Design review of a nanobody against a Bacillales core-binding domain

The site on this core-binding (CB) domain-containing protein from Bacillales poses a mixed chemical problem. Hydrophobic side chains on helices lie beside a loop that offers backbone hydrogen bonds and an acidic side chain, so a binder meets greasy and polar surface within one small footprint. All structures and outcomes here are computed rather than measured, and real binding may differ.

Target sequence: MEFKDYLMKEYNISESSAKDYVGRFNGIINRGLYNGDDKITNTLKETIEKEFPNSKDHYLLTIERYIKYKKEKN

Starting nanobody (VHH) sequence: QVKLEESGGGLVQAGGSLRLSCAASERLSDNKAVAWFRQAPGAEREFVAVISIRTGFTYYADSVKGRFTISRDNAKVTVYLQMNNLKREDTAVYFCAVRESGYVTVRPEYYAYWGQGTQVTVSS

Modelled complex:
Amino acid sequence: MEFKDYLMKEYNISESSAKDYVGRFNGIINRGLYNGDDKITNTLKETIEKEFPNSKDHYLLTIERYIKYKKEKN
Amino acid sequence: QVKLEESGGGLVQAGGSLRLSCAASERLSDNKAVAWFRQAPGAEREFVAVISIRTGFTYYADSVKGRFTISRDNAKVTVYLQMNNLKREDTAVYFCAVRESGYVTVRPEYYAYWGQGTQVTVSS
């Protein structure tokens, strides 16, 4: 199950909304901001706030949901 | 300074499989990421897949999702790219590269060390 499909099923959101999460996650990877940790550290929060000052909550939620998605694939 | 050597390339028919290896000169530390990139004739180098050594986190280009699998051995000396259901569009020189950070990225300018490349040719 891909991350987009997981988001639609788990959170009952539209495909358009799920694509926004995927886009934000790809942006996180493009900037080299994620290493696969299963928790959001204070350092990561500070980095996200610096990199995305106007949308930090959306980016942090994106990482949180991705971490949950990874755990459920185990 | 890590030295990298790719192997496992060759000629394969469409629909076939190959396994590429990237052998590191020493055990890869937990603070590294290893990626595969590829370059077809006349094209720019393109991201394929990356693995964070400590966490095992993987990320793939859309064009290879579900067909390619990046992995590392338990000794953290070799990174592999299992390539299944190969297509003519996968024909390229494949390079492995190391970033001195476990934070993965698709951007080649973040990778400090590069192998010499191995040719993969997919025929009909």
């Amino acid at each position: 199950m891909e991350f987009k499909d997981y988001l639609m099923k788990e959170y009952n959101i539209s495909e358009s909304s799920a694509k926004d999460y995927v886009g934000r996650f790809n942006g996180i990877i493009n900037r080299g901001l994620y290493n696969g940790d299963d928790k959001i550290t204070n350092t990561l929060k500070e980095t996200i706030e610096k990199e995305f000052p106007n949308s930090k909550d959306h980016y942090l939620l994106t990482i949180e949901r991705y971490i949950k998605y990874k755990k459920e694939k185990n | 300074q890590v030295k990298l050597e790719e192997s496992g390339g060759g000629l394969v028919q469409a629909g076939g499989s190959l396994r590429l290896s990237c052998a590191a000169s020493e055990r890869l530390s937990d603070n590294k990421a290893v990626a595969w990139f590829r370059q077809a004739p006349g094209a720019e180098r393109e991201f394929v897949a990356v693995i964070s050594i400590r966490t095992g986190f993987t990320y793939y280009a859309d064009s290879v999702k579900g067909r390619f699998t990046i992995s590392r051995d338990n000794a953290k000396v070799t990174v592999y790219l299992q390539m299944n259901n190969l297509k003519r569009e996968d024909t390229a020189v494949y390079f492995c590269a190391v970033r001195e950070s476990g934070y993965v990225t698709v951007r080649p300018e973040y990778y400090a060390y590069w192998g010499q490349g191995t040719q993969v040719t997919v025929s009909s």

Numbering is sequential along each chain and follows no antibody scheme. In the binder's CDR2, F57 and Y59 lie against target F25 and I29, with F57 also reaching Y34, N35, G36 and Y66. Binder S52 and T55 hydrogen-bond to the backbone of target N35, and binder R54 forms a salt bridge with target D37. In CDR3, Y103 covers the target loop from G32 to N35, while V104 and T105 bond to the backbone of target Y34 and N30, respectively. Each trial changes the working design, meaning the best binder so far, and is compared with it.

Trial 1 combines R54->I and Y59->Q, and the predicted affinity declines sharply. Isoleucine gives up the salt bridge to target D37 and finds no lasting contact. Glutamine keeps target I29 but loses F25 and the tyrosine's hydrogen bond to N26. This trial alone cannot divide the cost between the changes.

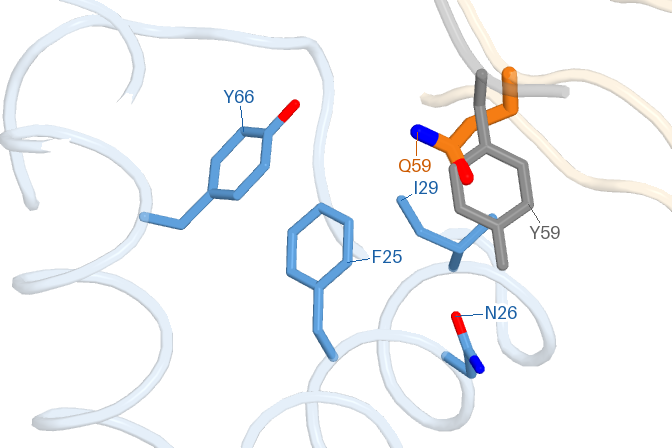
Y59->Q near target F25, N26, I29 and Y66, with the old side chain gray, the new one orange and target residues blue. The close-ups each come from a single predicted structure, whose polar contacts are dashed; the text goes by what most predictions agree on, which may be fewer bonds.

For the Y59->N variant in trial 2, binding is expected to deteriorate greatly. The tyrosine touches target F25, I29 and N26, whereas the variant cannot be placed reliably. Asparagine may be too short and polar to cover that helix face.

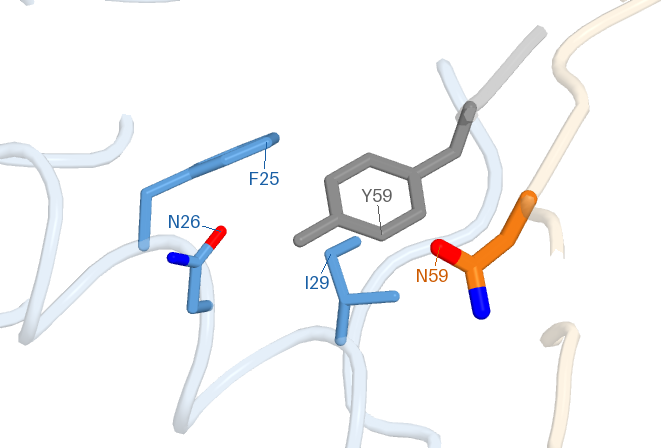
Y59->N beside target F25, N26 and I29.

Under S52->D and Y103->V in trial 3, modelled affinity goes down steeply. Aspartate still touches target N35 but lacks the serine's bond to its backbone. Valine loses target L33, and the neighboring binder V104 loses its backbone bond with target Y34. Together the changes appear to loosen the hold on the loop.

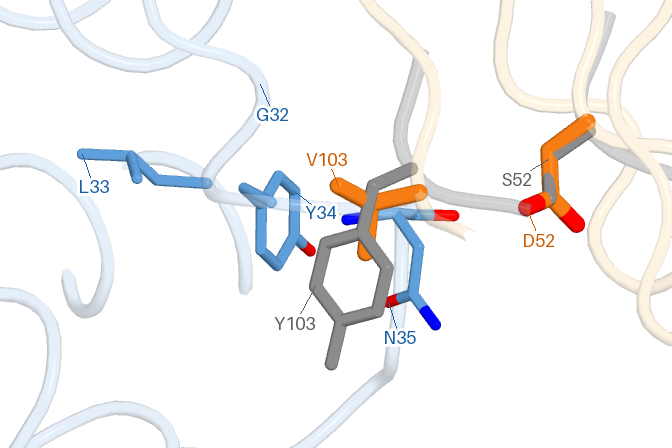
Y103->V and S52->D with target G32, L33, Y34 and N35.

Trial 4, F57->V with T105->V, is predicted to be a large setback. It removes both a ring with broad contacts and the hydroxyl of a residue bonded to the backbone of target N30. Either could matter, and the modelled complex is too uncertain to show new contacts.

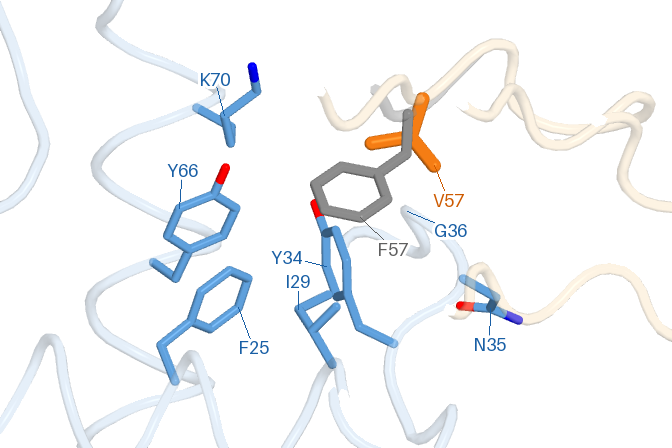
F57->V among target F25, I29, Y34 and Y66.

Trial 5 tests T55->V, and its computed binding is worse. Valine retains target G36 but loses both the contact with N35 and the bond to its backbone. Because the change replaces a hydroxyl with a similarly sized methyl, the missing hydrogen bond is the likely cause.

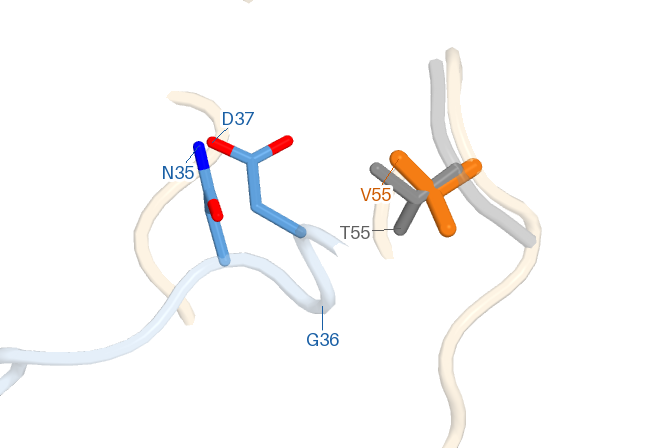
T55->V next to target N35, G36 and D37.

With F57->H and R107->K in trial 6, predicted affinity declines severely. Binder F57 has many partners while R107 only grazes target N30, which casts suspicion on the histidine. No dependable arrangement emerges to support that reading.

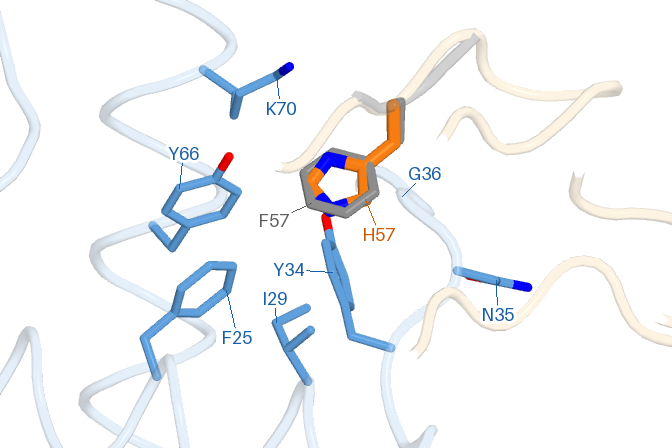
F57->H with target F25, I29, Y34 and Y66.

For F57->I with R107->S in trial 7, binding is expected to deteriorate markedly. Isoleucine is hydrophobic but lacks the flat ring that spans the target's helices and loop. Shape may therefore matter, although the second change and an uncertain placement leave this open.

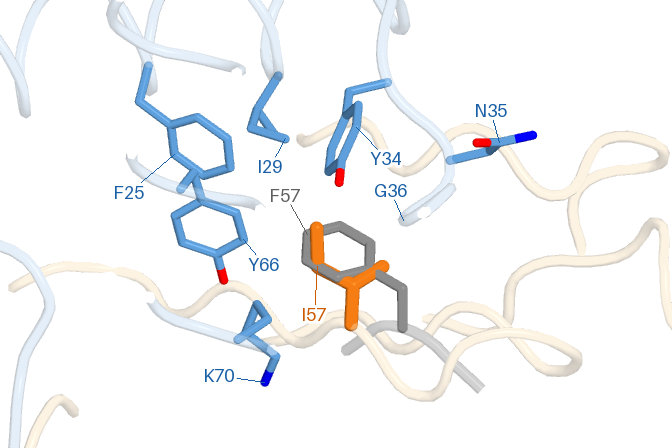
F57->I near target F25, I29, Y34 and Y66.

Under Y59->Q alone in trial 8, modelled affinity goes down. Glutamine again keeps only target I29. Binder F57 also slips off target F25 and binder V104 off target I29, though binder T105 gains a bond to the I29 backbone. The ring at 59 thus seems to support the surrounding packing. The decline is smaller than in trial 1, suggesting that R54->I carries its own cost.

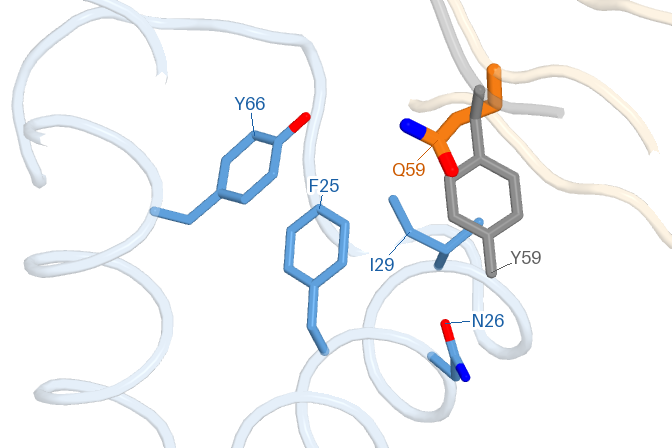
Y59->Q beside target F25, N26, I29 and Y66.

Trial 9, F57->E, is computed to be a major setback. Glutamate keeps the loop contacts and gains a hydrogen bond to target Y66, but loses F25 and I29. One new bond probably cannot repay the lost hydrophobic contact and the cost of partly burying a charge.

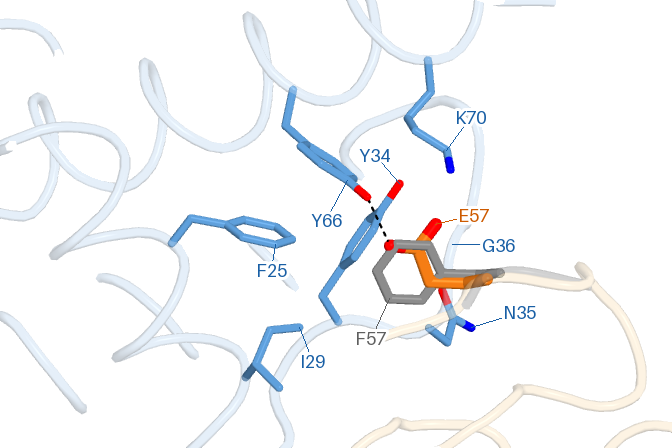
F57->E among target F25, I29, Y34 and Y66.

Trial 10 pairs F57->V with G102->D, and its predicted binding is worse. Valine reaches only target Y34, N35 and G36. Aspartate rests against target N35 and hydrogen-bonds to it, where glycine hardly made contact. Elsewhere, binder S52 loses its bond to the target, V104 shifts from target I29 to Y34, and binder T105 and R107 gain contacts with target I29 and N30, respectively. These gains apparently fall short of the losses.

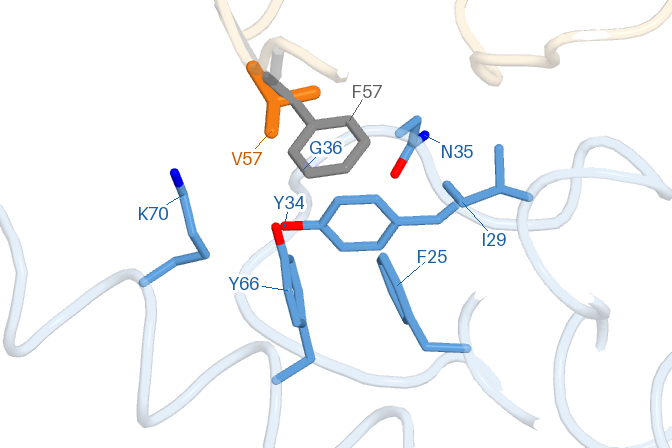
F57->V with target F25, I29, Y34, N35 and G36.

For S52->P with R54->E in trial 11, computed affinity declines heavily. Proline cannot donate the serine's bond to target N35, and glutamate replaces the partner of target D37 with a like charge that makes no stable contact. Binder F57 also loses target F25. Both changes plausibly contribute.

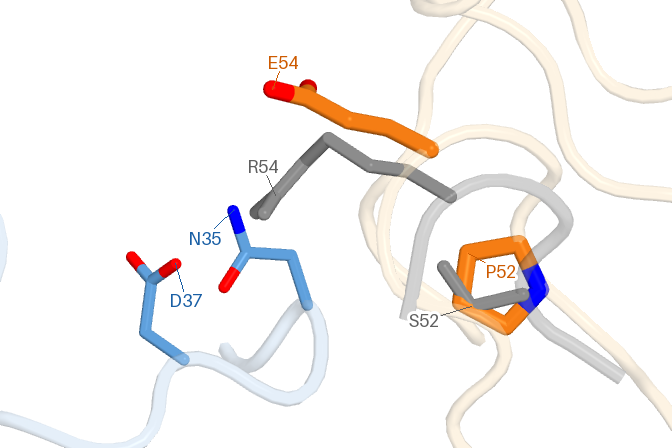
S52->P and R54->E near target N35 and D37.

With F57->H alone in trial 12, binding is predicted to deteriorate greatly. Histidine keeps target Y34, N35, G36 and Y66 but, like glutamate, misses F25 and I29. A smaller, more polar ring seems a poor match for that hydrophobic pair, and this change could suffice to explain trial 6.

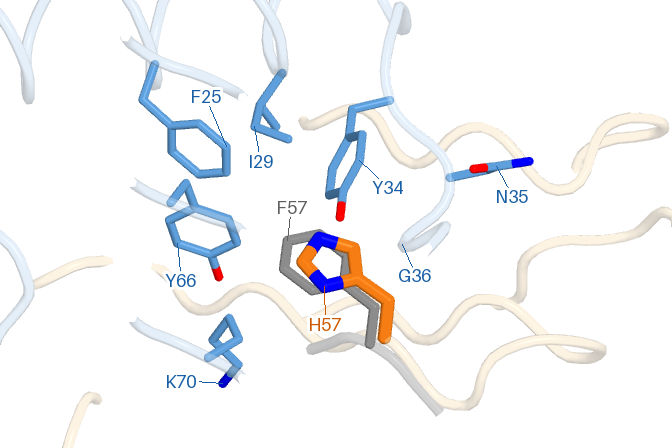
F57->H beside target F25, I29, Y34 and Y66.

Under G102->Y and Y103->H in trial 13, expected affinity goes down sharply. The pair adds bulk where glycine skims target Y34 and N35, and shrinks the ring covering the loop. The variant has no trustworthy placement, so contacts cannot explain the result.

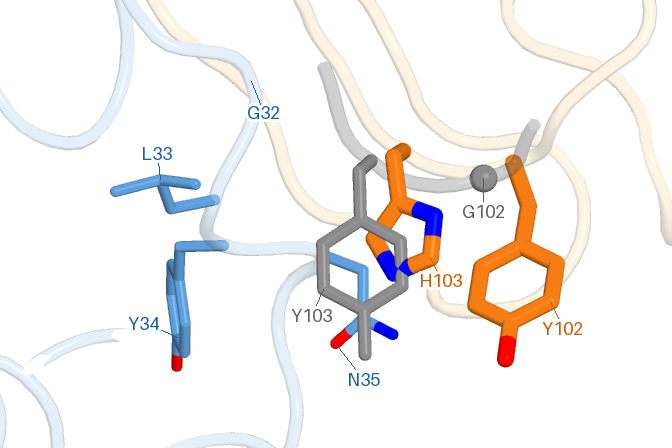
Y103->H and G102->Y with target G32, L33, Y34 and N35.

Trial 14, F57->V alone, is a large predicted setback. Valine touches only target G36, presumably being too short to reach the helices, and a new bond from binder T105 to the target I29 backbone does not compensate. The milder decline in trial 10 suggests that G102->D helps when valine occupies 57. The working design is still the starting sequence.

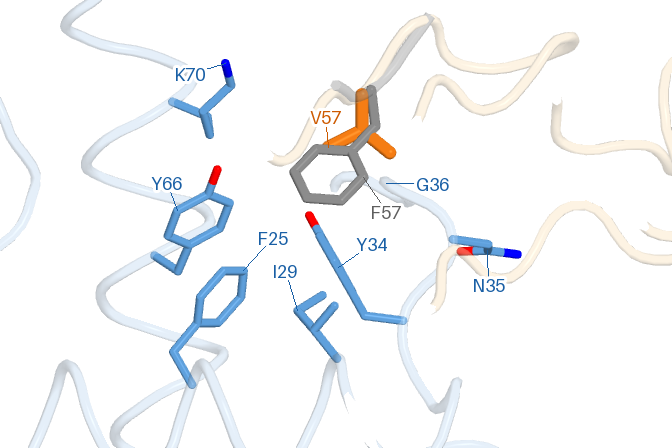
F57->V near target F25, I29, G36 and Y66.

Trial 15 tests Y103->L, and its computed binding is better. Leucine preserves the contacts with target G32, L33, Y34 and N35, while binder R99 and T105 gain bonds to the backbone of target G32 and I29, respectively. Leucine may let CDR3 settle closer while still reaching target L33, which valine misses in trial 3. The change enters the working design.

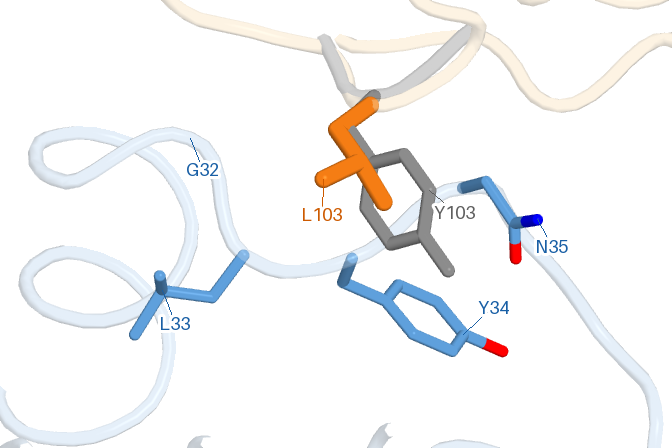
Y103->L against target G32, L33, Y34 and N35.

For Y59->F with Y110->M in trial 16, predicted affinity improves. Phenylalanine stays on target F25 and I29 without the bond to N26, so that bond appears dispensable when the ring remains. Methionine, like the tyrosine before it, only brushes target R31. The contacts do not explain the gain, and neither change can take sole credit. Both are carried forward.

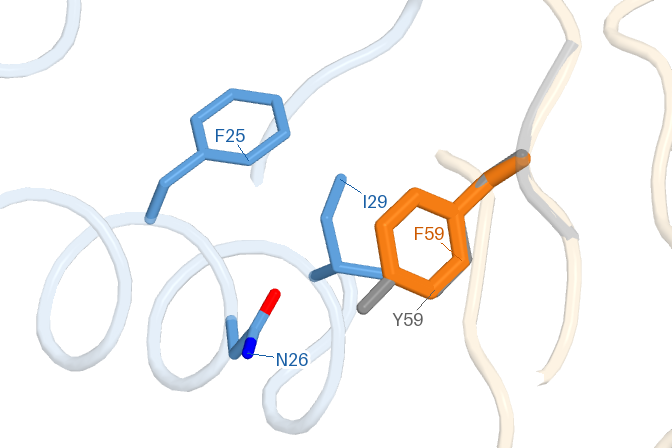
Y59->F beside target F25, N26 and I29.

With G102->P and L103->Y in trial 17, binding is expected to deteriorate severely. Tyrosine covers the same loop residues as leucine, proline only skims target N35, and binder F57 loses target F25. Undoing the leucine probably costs something, and proline may also constrain CDR3, but their effects are not separated. Neither is kept.

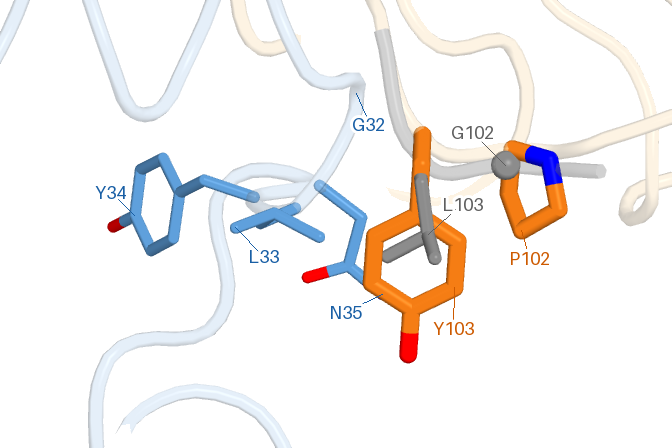
L103->Y and G102->P with target G32, L33, Y34 and N35.

The best design overall carries Y59->F, Y103->L and Y110->M. It is predicted to bind better than the start, and its interface is modelled with confidence. In that model, binder F57 also reaches target K70, and binder V106 and R107 rest against target N30.

Final sequence: QVKLEESGGGLVQAGGSLRLSCAASERLSDNKAVAWFRQAPGAEREFVAVISIRTGFTFYADSVKGRFTISRDNAKVTVYLQMNNLKREDTAVYFCAVRESGLVTVRPEMYAYWGQGTQVTVSS

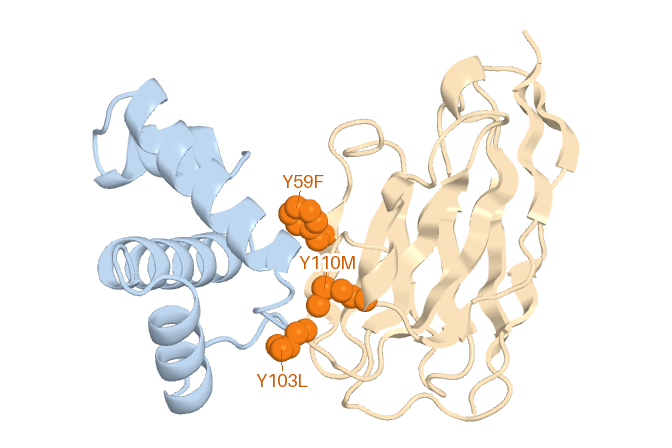
The whole final complex, with the target pale blue, the binder pale orange and side chains that differ from the start as orange spheres.

The predictions favor a binder that covers target F25 and I29 with aromatic rings: phenylalanine at 57, and phenylalanine or tyrosine at 59. Along the target loop, they favor small hydroxyl side chains at binder 52 and 55 for the N35 backbone, and arginine at 54 opposite D37, although 52 and 54 are tested only in paired changes. In CDR3 they favor leucine at 103, with binder R99, V104 and T105 bonding to the target backbone and glycine the safest choice at 102. They argue against smaller or more polar replacements for the rings at 57 and 59, against removing the hydroxyl at 55, and, less directly, against proline at 52 or 102 and negative charge at 52 or 54.